Biochemist: The target is a bacterial DUF480 domain-containing protein.

Target sequence: MDADAVELRVLGCLLEKQRTTPDAYPLSLNALRLACNQATNRDPVVDYDEPAIRAALERLSRRGWVRLASGPGSRAAKYRHMLDQALQVTDGELALLCVLVLRGAQTSGELKGRTERLHRFGSLEEVEGHLDALAERELVTVLPRRPGQKEQRYAQLLGEDSPGTAPGHHAESVRPAPEPDDRLAAGEQEVHALRDEVTALRSRLDALER

Starting minibinder: SSAIERLMWRVLAYFGEEEYEEAFQAFLAELEYLAGVDLSKREKAALRKMFDKVVEEKRRLRQ

The two are predicted to dock like this:
Amino acid sequence: MDADAVELRVLGCLLEKQRTTPDAYPLSLNALRLACNQATNRDPVVDYDEPAIRAALERLSRRGWVRLASGPGSRAAKYRHMLDQALQVTDGELALLCVLVLRGAQTSGELKGRTERLHRFGSLEEVEGHLDALAERELVTVLPRRPGQKEQRYAQLLGEDSPGTAPGHHAESVRPAPEPDDRLAAGEQEVHALRDEVTALRSRLDALER
Amino acid sequence: SSAIERLMWRVLAYFGEEEYEEAFQAFLAELEYLAGVDLSKREKAALRKMFDKVVEEKRRLRQ
């Protein structure tokens, strides 16, 4: 498998939104661009433009990994992933691949926590069993342990940004600079503020019902 | 401006004027995902009113 970075980002967003927000799935091109460029839960943070995403959708469609689909009441073209059929993987395996594609290499503990909104695993042993099955099929790999690290990390093997995949001769058309640490802290502060504001809204609405 | 309103503005930047219903659904999806919540029907209705105000403000800024 040798998907490029844009194809992987598009695919990961379709996998994510199918499970986290099914009422807003399948995605239009505009919704997909918004999801790809999200500042949180993405590593790296990118700013892909519409032509890049459209080209990636065409390549993914030729692979059989994405297809055009119509959404109810929409005139815009909508897209859905076909990865369960194309790779014959389970929902749990799709959730693991989704996080590995969107966030890079992870430990099994990180994967269990970060897939909670996609697929609920009962234990670390269940997660590791699925990772072993994916590794046997060469869809993920265990990374070499870095000095000082106690836990092994897993990486996806679907495409170009995986640790076992050499960069292609494809131009480095969109490779954003690494985000500074203060931008990561700002993104976390925004999420915290959003949670607080939803809680406040909920309390105000509950008070009105009394 | 609140964090919710800033998210509304960010989402609206990705959609044209004829697509604001789709933009609202994308905003709800993003909010649910980022905050880790499931929004009730009543909460969505309150957020719709806020969203409509942001859309009207966006329209005034284009005049």
């Amino acid at each position: 498998m040798d998907a490029d970075a844009v194809e992987l980002r598009v695919l990961g967003c379709l996998l994510e939104k199918q499970r986290t927000t099914p009422d807003a799935y399948p995605l239009s091109l505009n919704a997909l661009r918004l999801a790809c460029n999200q500042a949180t839960n993405r590593d790296p943070v990118v700013d892909y433009d519409e032509p890049a995403i459209r080209a990636a959708l065409e390549r993914l469609s030729r692979r059989g990994w994405v297809r055009l689909a119509s959404g109810p009441g929409s005139r815009a073209a909508k897209y859905r992933h076909m990865l369960d059929q194309a790779l014959q993987v389970t929902d749990g395996e799709l959730a693991l691949l989704c996080v590995l594609v969107l966030r890079g290499a992870q430990t099994s503990g990180e994967l269990k926590g970060r897939t909670e909104r996609l697929h609920r695993f009962g234990s670390l042993e269940e997660v590791e069993g699925h990772l072993d099955a994916l590794a046997e099929r060469e869809l993920v790999t265990v990374l070499p342990r870095r000095p000082g690290q106690k836990e092994q990390r897993y990486a996806q093997l679907l495409g170009e940004d995986s640790p076992g995949t050499a960069p292609g001769h494809h131009a480095e058309s969109v490779r954003p600079a690494p985000e500074p640490d203060d931008r990561l802290a700002a993104g976390e502060q925004e999420v915290h503020a959003l949670r607080d504001e939803v809680t406040a809204l909920r309390s105000r609405l509950d008070a009105l019902e009394r | 401006s609140s964090a919710i309103e800033r998210l509304m503005w960010r989402v609206l930047a990705y959609f044209g004027e004829e697509e604001y219903e789709e933009a609202f659904q994308a905003f709800l999806a993003e909010l649910e995902y980022l905050a880790g919540v499931d929004l009730s029907k009543r909460e969505k209705a309150a957020l719709r009113k806020m969203f409509d105000k942001v859309v009207e403000e966006k329209r005034r800024l284009r005049q």

Structural biologist: Every structure and binding outcome here is a computed prediction, not a measurement.

Biochemist: What is your verdict on A35V: a help, a hindrance, or neither?

Structural biologist: A predicted help, so it becomes the baseline. In binder helix 2, Ala35 rests against target Leu194 and Arg195. Valine keeps both contacts, though the backbone hydrogen bond to Arg195 goes. Its larger nonpolar side chain probably covers this patch better. Elsewhere, binder Tyr14 gains a hydrogen bond to target Asn37.

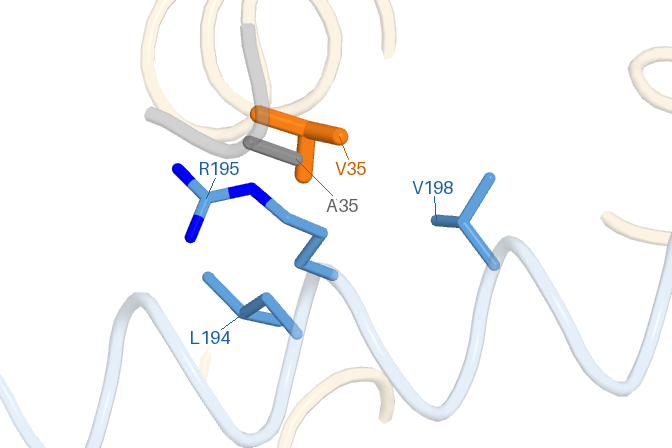
A35V beside target Leu194, Arg195 and Val198, with the old side chain gray, the new one orange and target residues blue. Each close-up shows one of several predicted models, with close polar atoms joined by dashes; the text goes by what most predictions agree on, which may be fewer bonds.

Biochemist: Would the Y14L design bind more weakly than the baseline, or more strongly?

Structural biologist: Far more weakly, by prediction. Tyr14, in binder helix 1, lies against target Arg33 and Leu34 and hydrogen-bonds to Asn37. Leucine keeps the packing and adds a backbone bond to target Asn30, but loses Asn37. Nonpolar bulk alone seems insufficient.

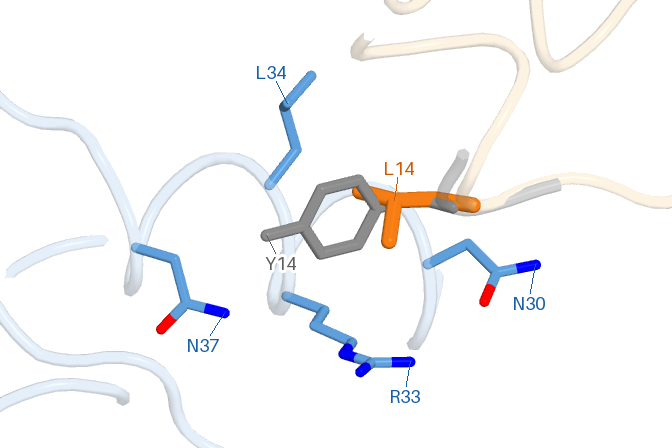
Y14L near target Asn30, Arg33, Leu34 and Asn37.

Biochemist: Does the L7I design hold the target more tightly?

Structural biologist: Seemingly not; its predicted grip loosens. Either side chain reaches target Leu194 from helix 1, but salt bridges from binder Arg6 to target Glu190 and binder Glu30 to target Lys17 disappear. Isoleucine branches closer to the backbone, which may disturb how the helix sits.

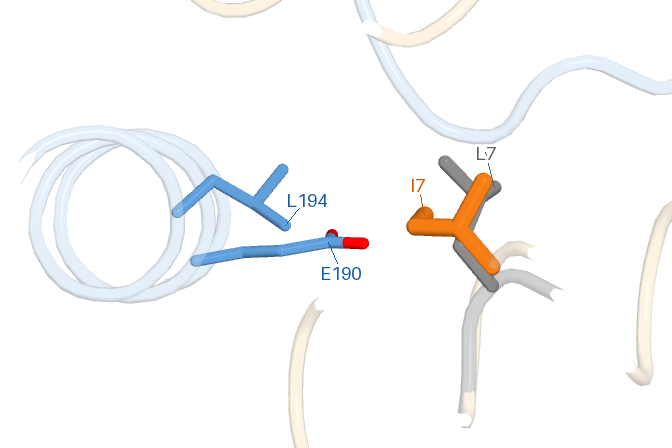
L7I with target Glu190 and Leu194.

Biochemist: How would binding shift with E22N?

Structural biologist: It is predicted to weaken sharply. Glu22, in binder helix 2, hydrogen-bonds to target Ser28, whereas the shorter, neutral asparagine finds no lasting partner. The binder moves, and its Val11 leaves target Leu34. Glutamate's reach and charge may help position this region.

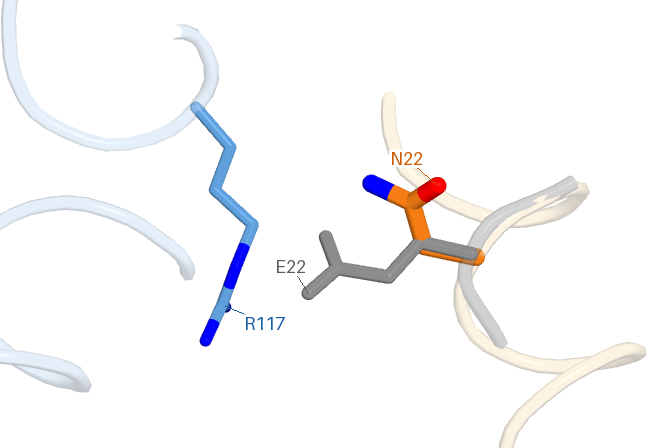
E22N with target Arg117, the old binder overlaid on the new pose.

Biochemist: Briefly: L31S and binding?

Structural biologist: Essentially no predicted effect, so the baseline stays. Leu31, in binder helix 2, meets target Leu194 and Val198; serine only grazes Leu194. Binder Ile4 and Val35 pick up contacts with those respective residues, perhaps compensating for the smaller side chain.

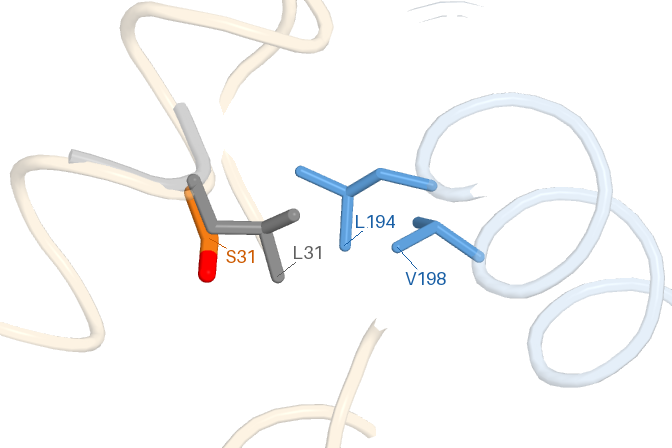
L31S beside target Leu194 and Val198.

Biochemist: Is E22R a help, a hindrance, or neither?

Structural biologist: A large predicted hindrance. Arginine reverses the charge and loses the bond to target Ser28 without a stable replacement. The binder shifts, and its Val11 and Tyr14 leave target Leu34. Since both a shorter and a longer replacement fail, the acidic group itself may matter.

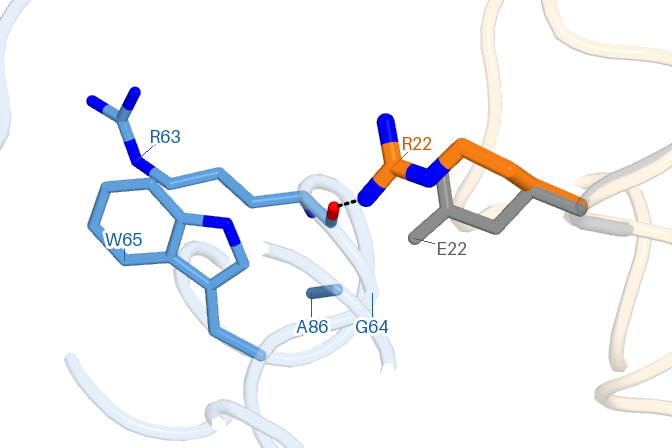
E22R with target Arg63, Gly64, Trp65 and Ala86, the old binder overlaid on the new pose.

Biochemist: Would R42K make binding weaker or stronger?

Structural biologist: Probably neither; the predictions are roughly equal, and arginine stays. From binder helix 3, Arg42 touches target Leu205, hydrogen-bonds to its backbone, and forms salt bridges with Asp206 and Glu209. Lysine retains only the packing and salt bridge with Glu209, suggesting that a positive charge suffices here.

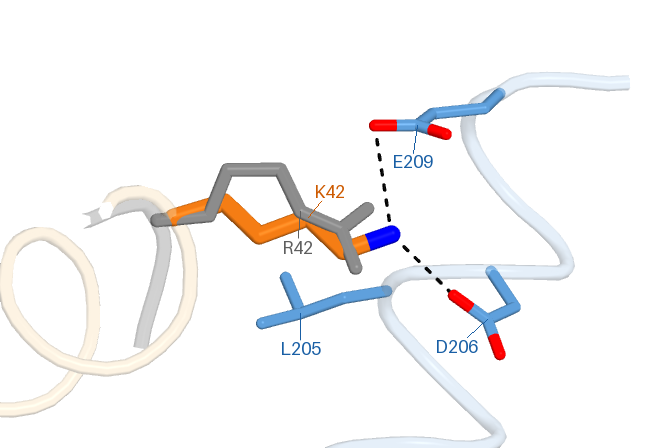
R42K near target Leu205, Asp206 and Glu209.

Biochemist: Does A29Y tighten the hold?

Structural biologist: Seemingly not; the modelled grip loosens greatly. Ala29, in binder helix 2, sits against target Thr21. Tyrosine also reaches target Lys17 and Thr20, but the binder moves, breaking its Glu30 salt bridge and its Tyr14 and Glu22 hydrogen bonds. The ring probably needs more room than this site offers.

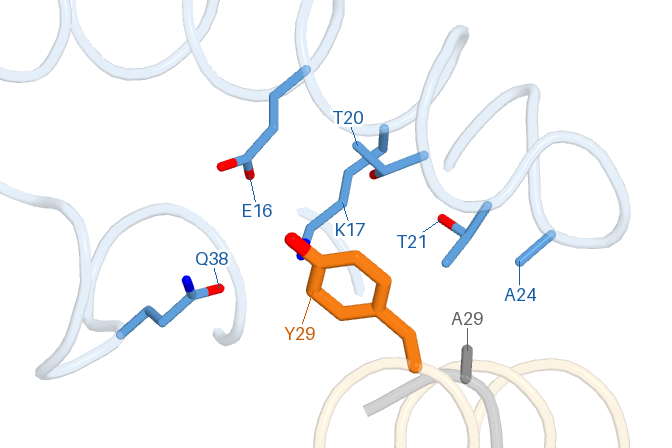
A29Y among target Glu16, Lys17, Thr20, Thr21, Ala24 and Gln38.

Biochemist: How would binding change if the binder took on Y14G?

Structural biologist: It is expected to weaken greatly. Tyrosine's packing and its bond to target Asn37 give way to glancing contacts with target Ser28, Asn30, Ala31 and Leu34. Binder Glu19 and Glu22 lose their hydrogen bonds too. Glycine offers no side chain, and its flexibility may also loosen the helix.

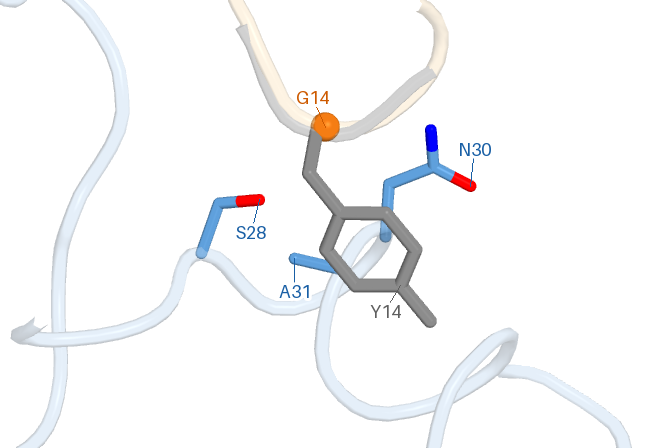
Y14G with target Ser28, Asn30 and Ala31, the old binder overlaid on the new pose.

Biochemist: In brief: Y14K and binding?

Structural biologist: Impairs it severely, in the prediction. Lysine merely brushes target Asn30 and Leu34, the Asn37 bond is gone, and the binder repositions. A flexible, charged chain seems a poor substitute for a flat ring, especially beside the target's positive Arg33.

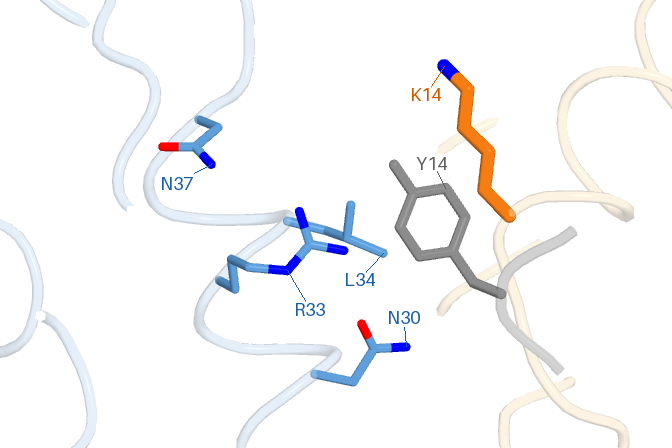
Y14K near target Asn30, Arg33, Leu34 and Asn37.

Biochemist: Your verdict on F15L: help, hindrance, or neither?

Structural biologist: A major predicted hindrance. Phe15, in the loop after binder helix 1, rests on target Asn30 and Ala31, and so does leucine. Binder Glu19 loses its hydrogen bond to Asn30, but the contacts do not fully explain so large a drop.

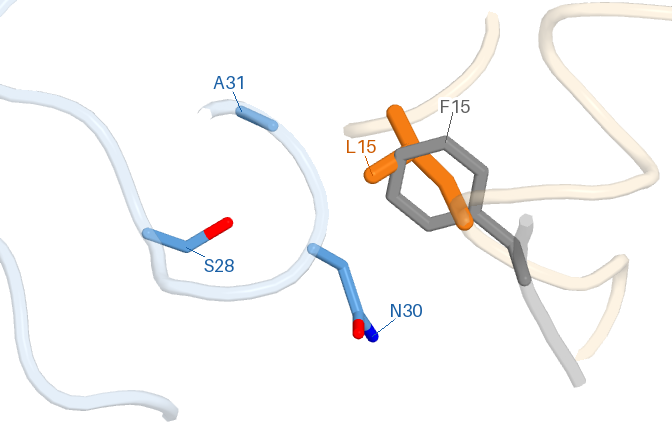
F15L beside target Ser28, Asn30 and Ala31.

Biochemist: Would the L47R design bind more weakly or more strongly?

Structural biologist: Much more weakly, the prediction says. Leu47, in binder helix 3, contacts target Leu201. Arginine keeps that contact and bonds to the backbone of target Glu197, while binder Tyr14 loses its bond to target Asn37. Placing a charge against a nonpolar surface may cost more than the new bond returns.

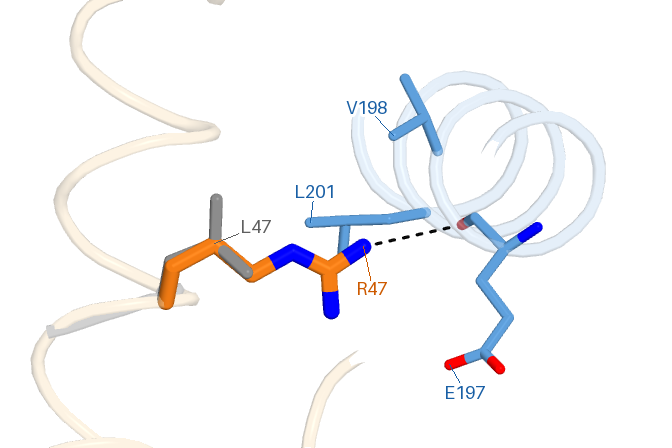
L47R with target Glu197, Val198 and Leu201, the old binder overlaid on the new pose.

Biochemist: Does the Y14W design hold on more tightly?

Structural biologist: Seemingly not; its predicted grip is far looser. The binder settles differently, with tryptophan leaving tyrosine's site for target Ser61, Val66, Arg67, Leu68 and Tyr79. Being aromatic is apparently not enough. Taken together, the replacements suggest that the original site suits tyrosine's particular ring size and hydroxyl.

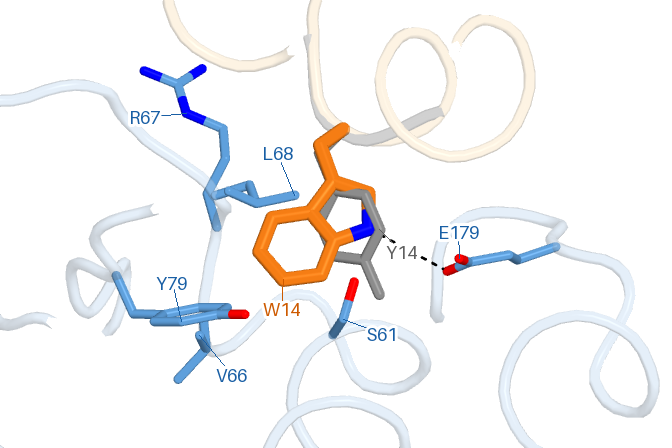
Y14W with target Ser61, Val66, Arg67, Leu68 and Tyr79, the old binder overlaid on the new pose.

Biochemist: How would R10N shift binding?

Structural biologist: It would weaken greatly, by prediction. Arg10, in binder helix 1, only skims target Leu34 and Gln38, and asparagine makes no persistent contact. Yet the binder moves, pulling its Val11 and Tyr14 off target Leu34. Arginine's faint contacts do not explain this sensitivity.

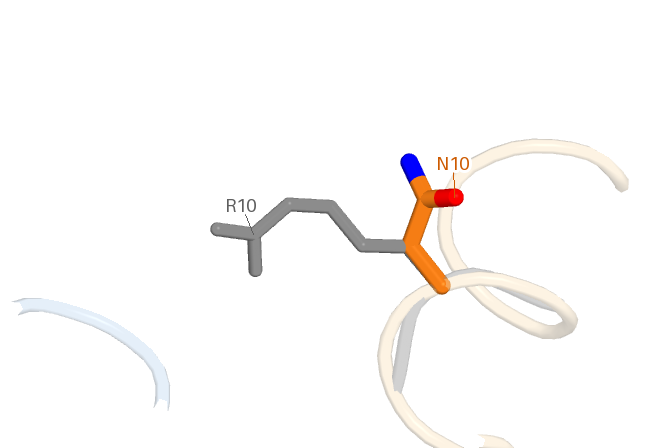
R10N with the old binder overlaid on the new pose and no target residue near enough to draw.

Biochemist: Briefly: L34Y and binding?

Structural biologist: Improves it, in the prediction, so it joins A35V in the baseline. The binder's own Leu34, in helix 2, lies against target Val191 and Leu194. Tyrosine keeps both and adds a backbone hydrogen bond to target Arg195. Binder Tyr33 gains a bond to target Gln38 and binder Val35 reaches target Val198, although binder Asp38 loses its backbone bond to target Arg202. The broader ring may seat this stretch of helix better.

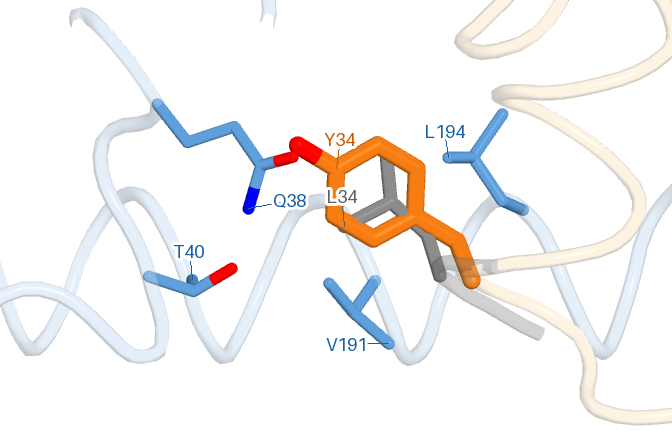
L34Y among target Gln38, Thr40, Val191 and Leu194.

Biochemist: Is L31Y a help, a hindrance, or neither?

Structural biologist: A large predicted hindrance against the new baseline. Tyrosine preserves leucine's contacts with target Leu194 and Val198 and even hydrogen-bonds to their backbones, but binder Tyr33 loses its bond to target Gln38. Since serine is tolerated here in the earlier baseline, excess bulk is a plausible cause.

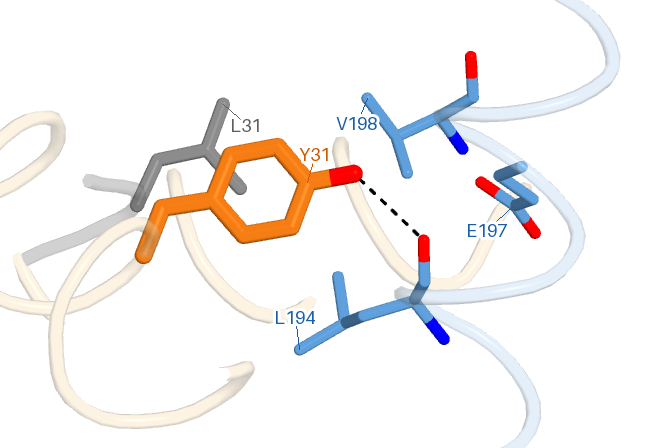
L31Y beside target Leu194, Glu197 and Val198.

Biochemist: Would Y34N bind more weakly than the baseline, or more strongly?

Structural biologist: More weakly, as modelled, so tyrosine stays. Asparagine trades the packing against target Val191 and Leu194 for a hydrogen bond to target Thr40. Binder Glu30 also loses its salt bridge to target Lys17. Covering that nonpolar patch seems worth more than the new polar contact.

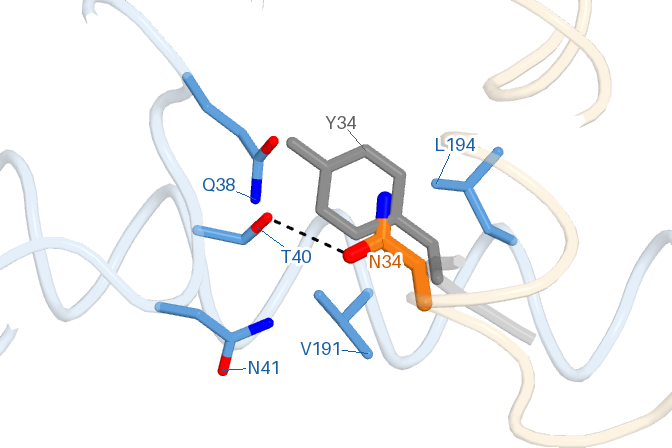
Y34N among target Gln38, Thr40, Asn41, Val191 and Leu194.

Biochemist: Which design is best overall?

Structural biologist: The one carrying A35V and L34Y. It is predicted to bind far better than the start, with a confidently modelled interface.

Its sequence: SSAIERLMWRVLAYFGEEEYEEAFQAFLAELEYYVGVDLSKREKAALRKMFDKVVEEKRRLRQ

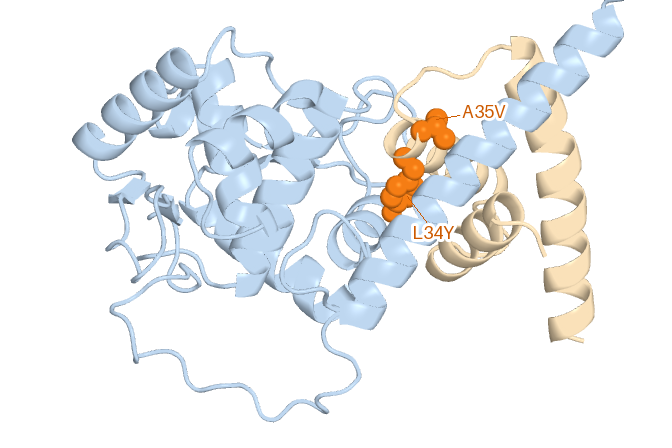
The whole final complex, with the target pale blue, the binder pale orange and the A35V and L34Y side chains as orange spheres.

Biochemist: So what does this target want from a binder?

Structural biologist: The predictions favor covering target Val191, Leu194 and Val198 with binder Tyr34 and Val35, supported by leucines at binder positions 7 and 47 against target Leu194 and Leu201. For the target stretch from Asn30 to Asn37, they favor binder Tyr14 and Phe15. They also favor keeping binder Arg10 and Glu22, apparently for positioning, though neither has a firm target contact in the final design. Binder Glu30 and Tyr33 supply polar contacts around target Glu16, Lys17 and Gln38, but no edit tests them directly. At binder position 42, either arginine or lysine serves opposite target Glu209.

On the binder, the predictions argue against bulky rings at 29 and 31, isoleucine at 7, arginine at 47 and a small polar residue at 34. An added hydrogen bond is no guarantee of improvement: the favored edits enlarge a side chain on the nonpolar patch while keeping its packing partners and the binder's overall placement.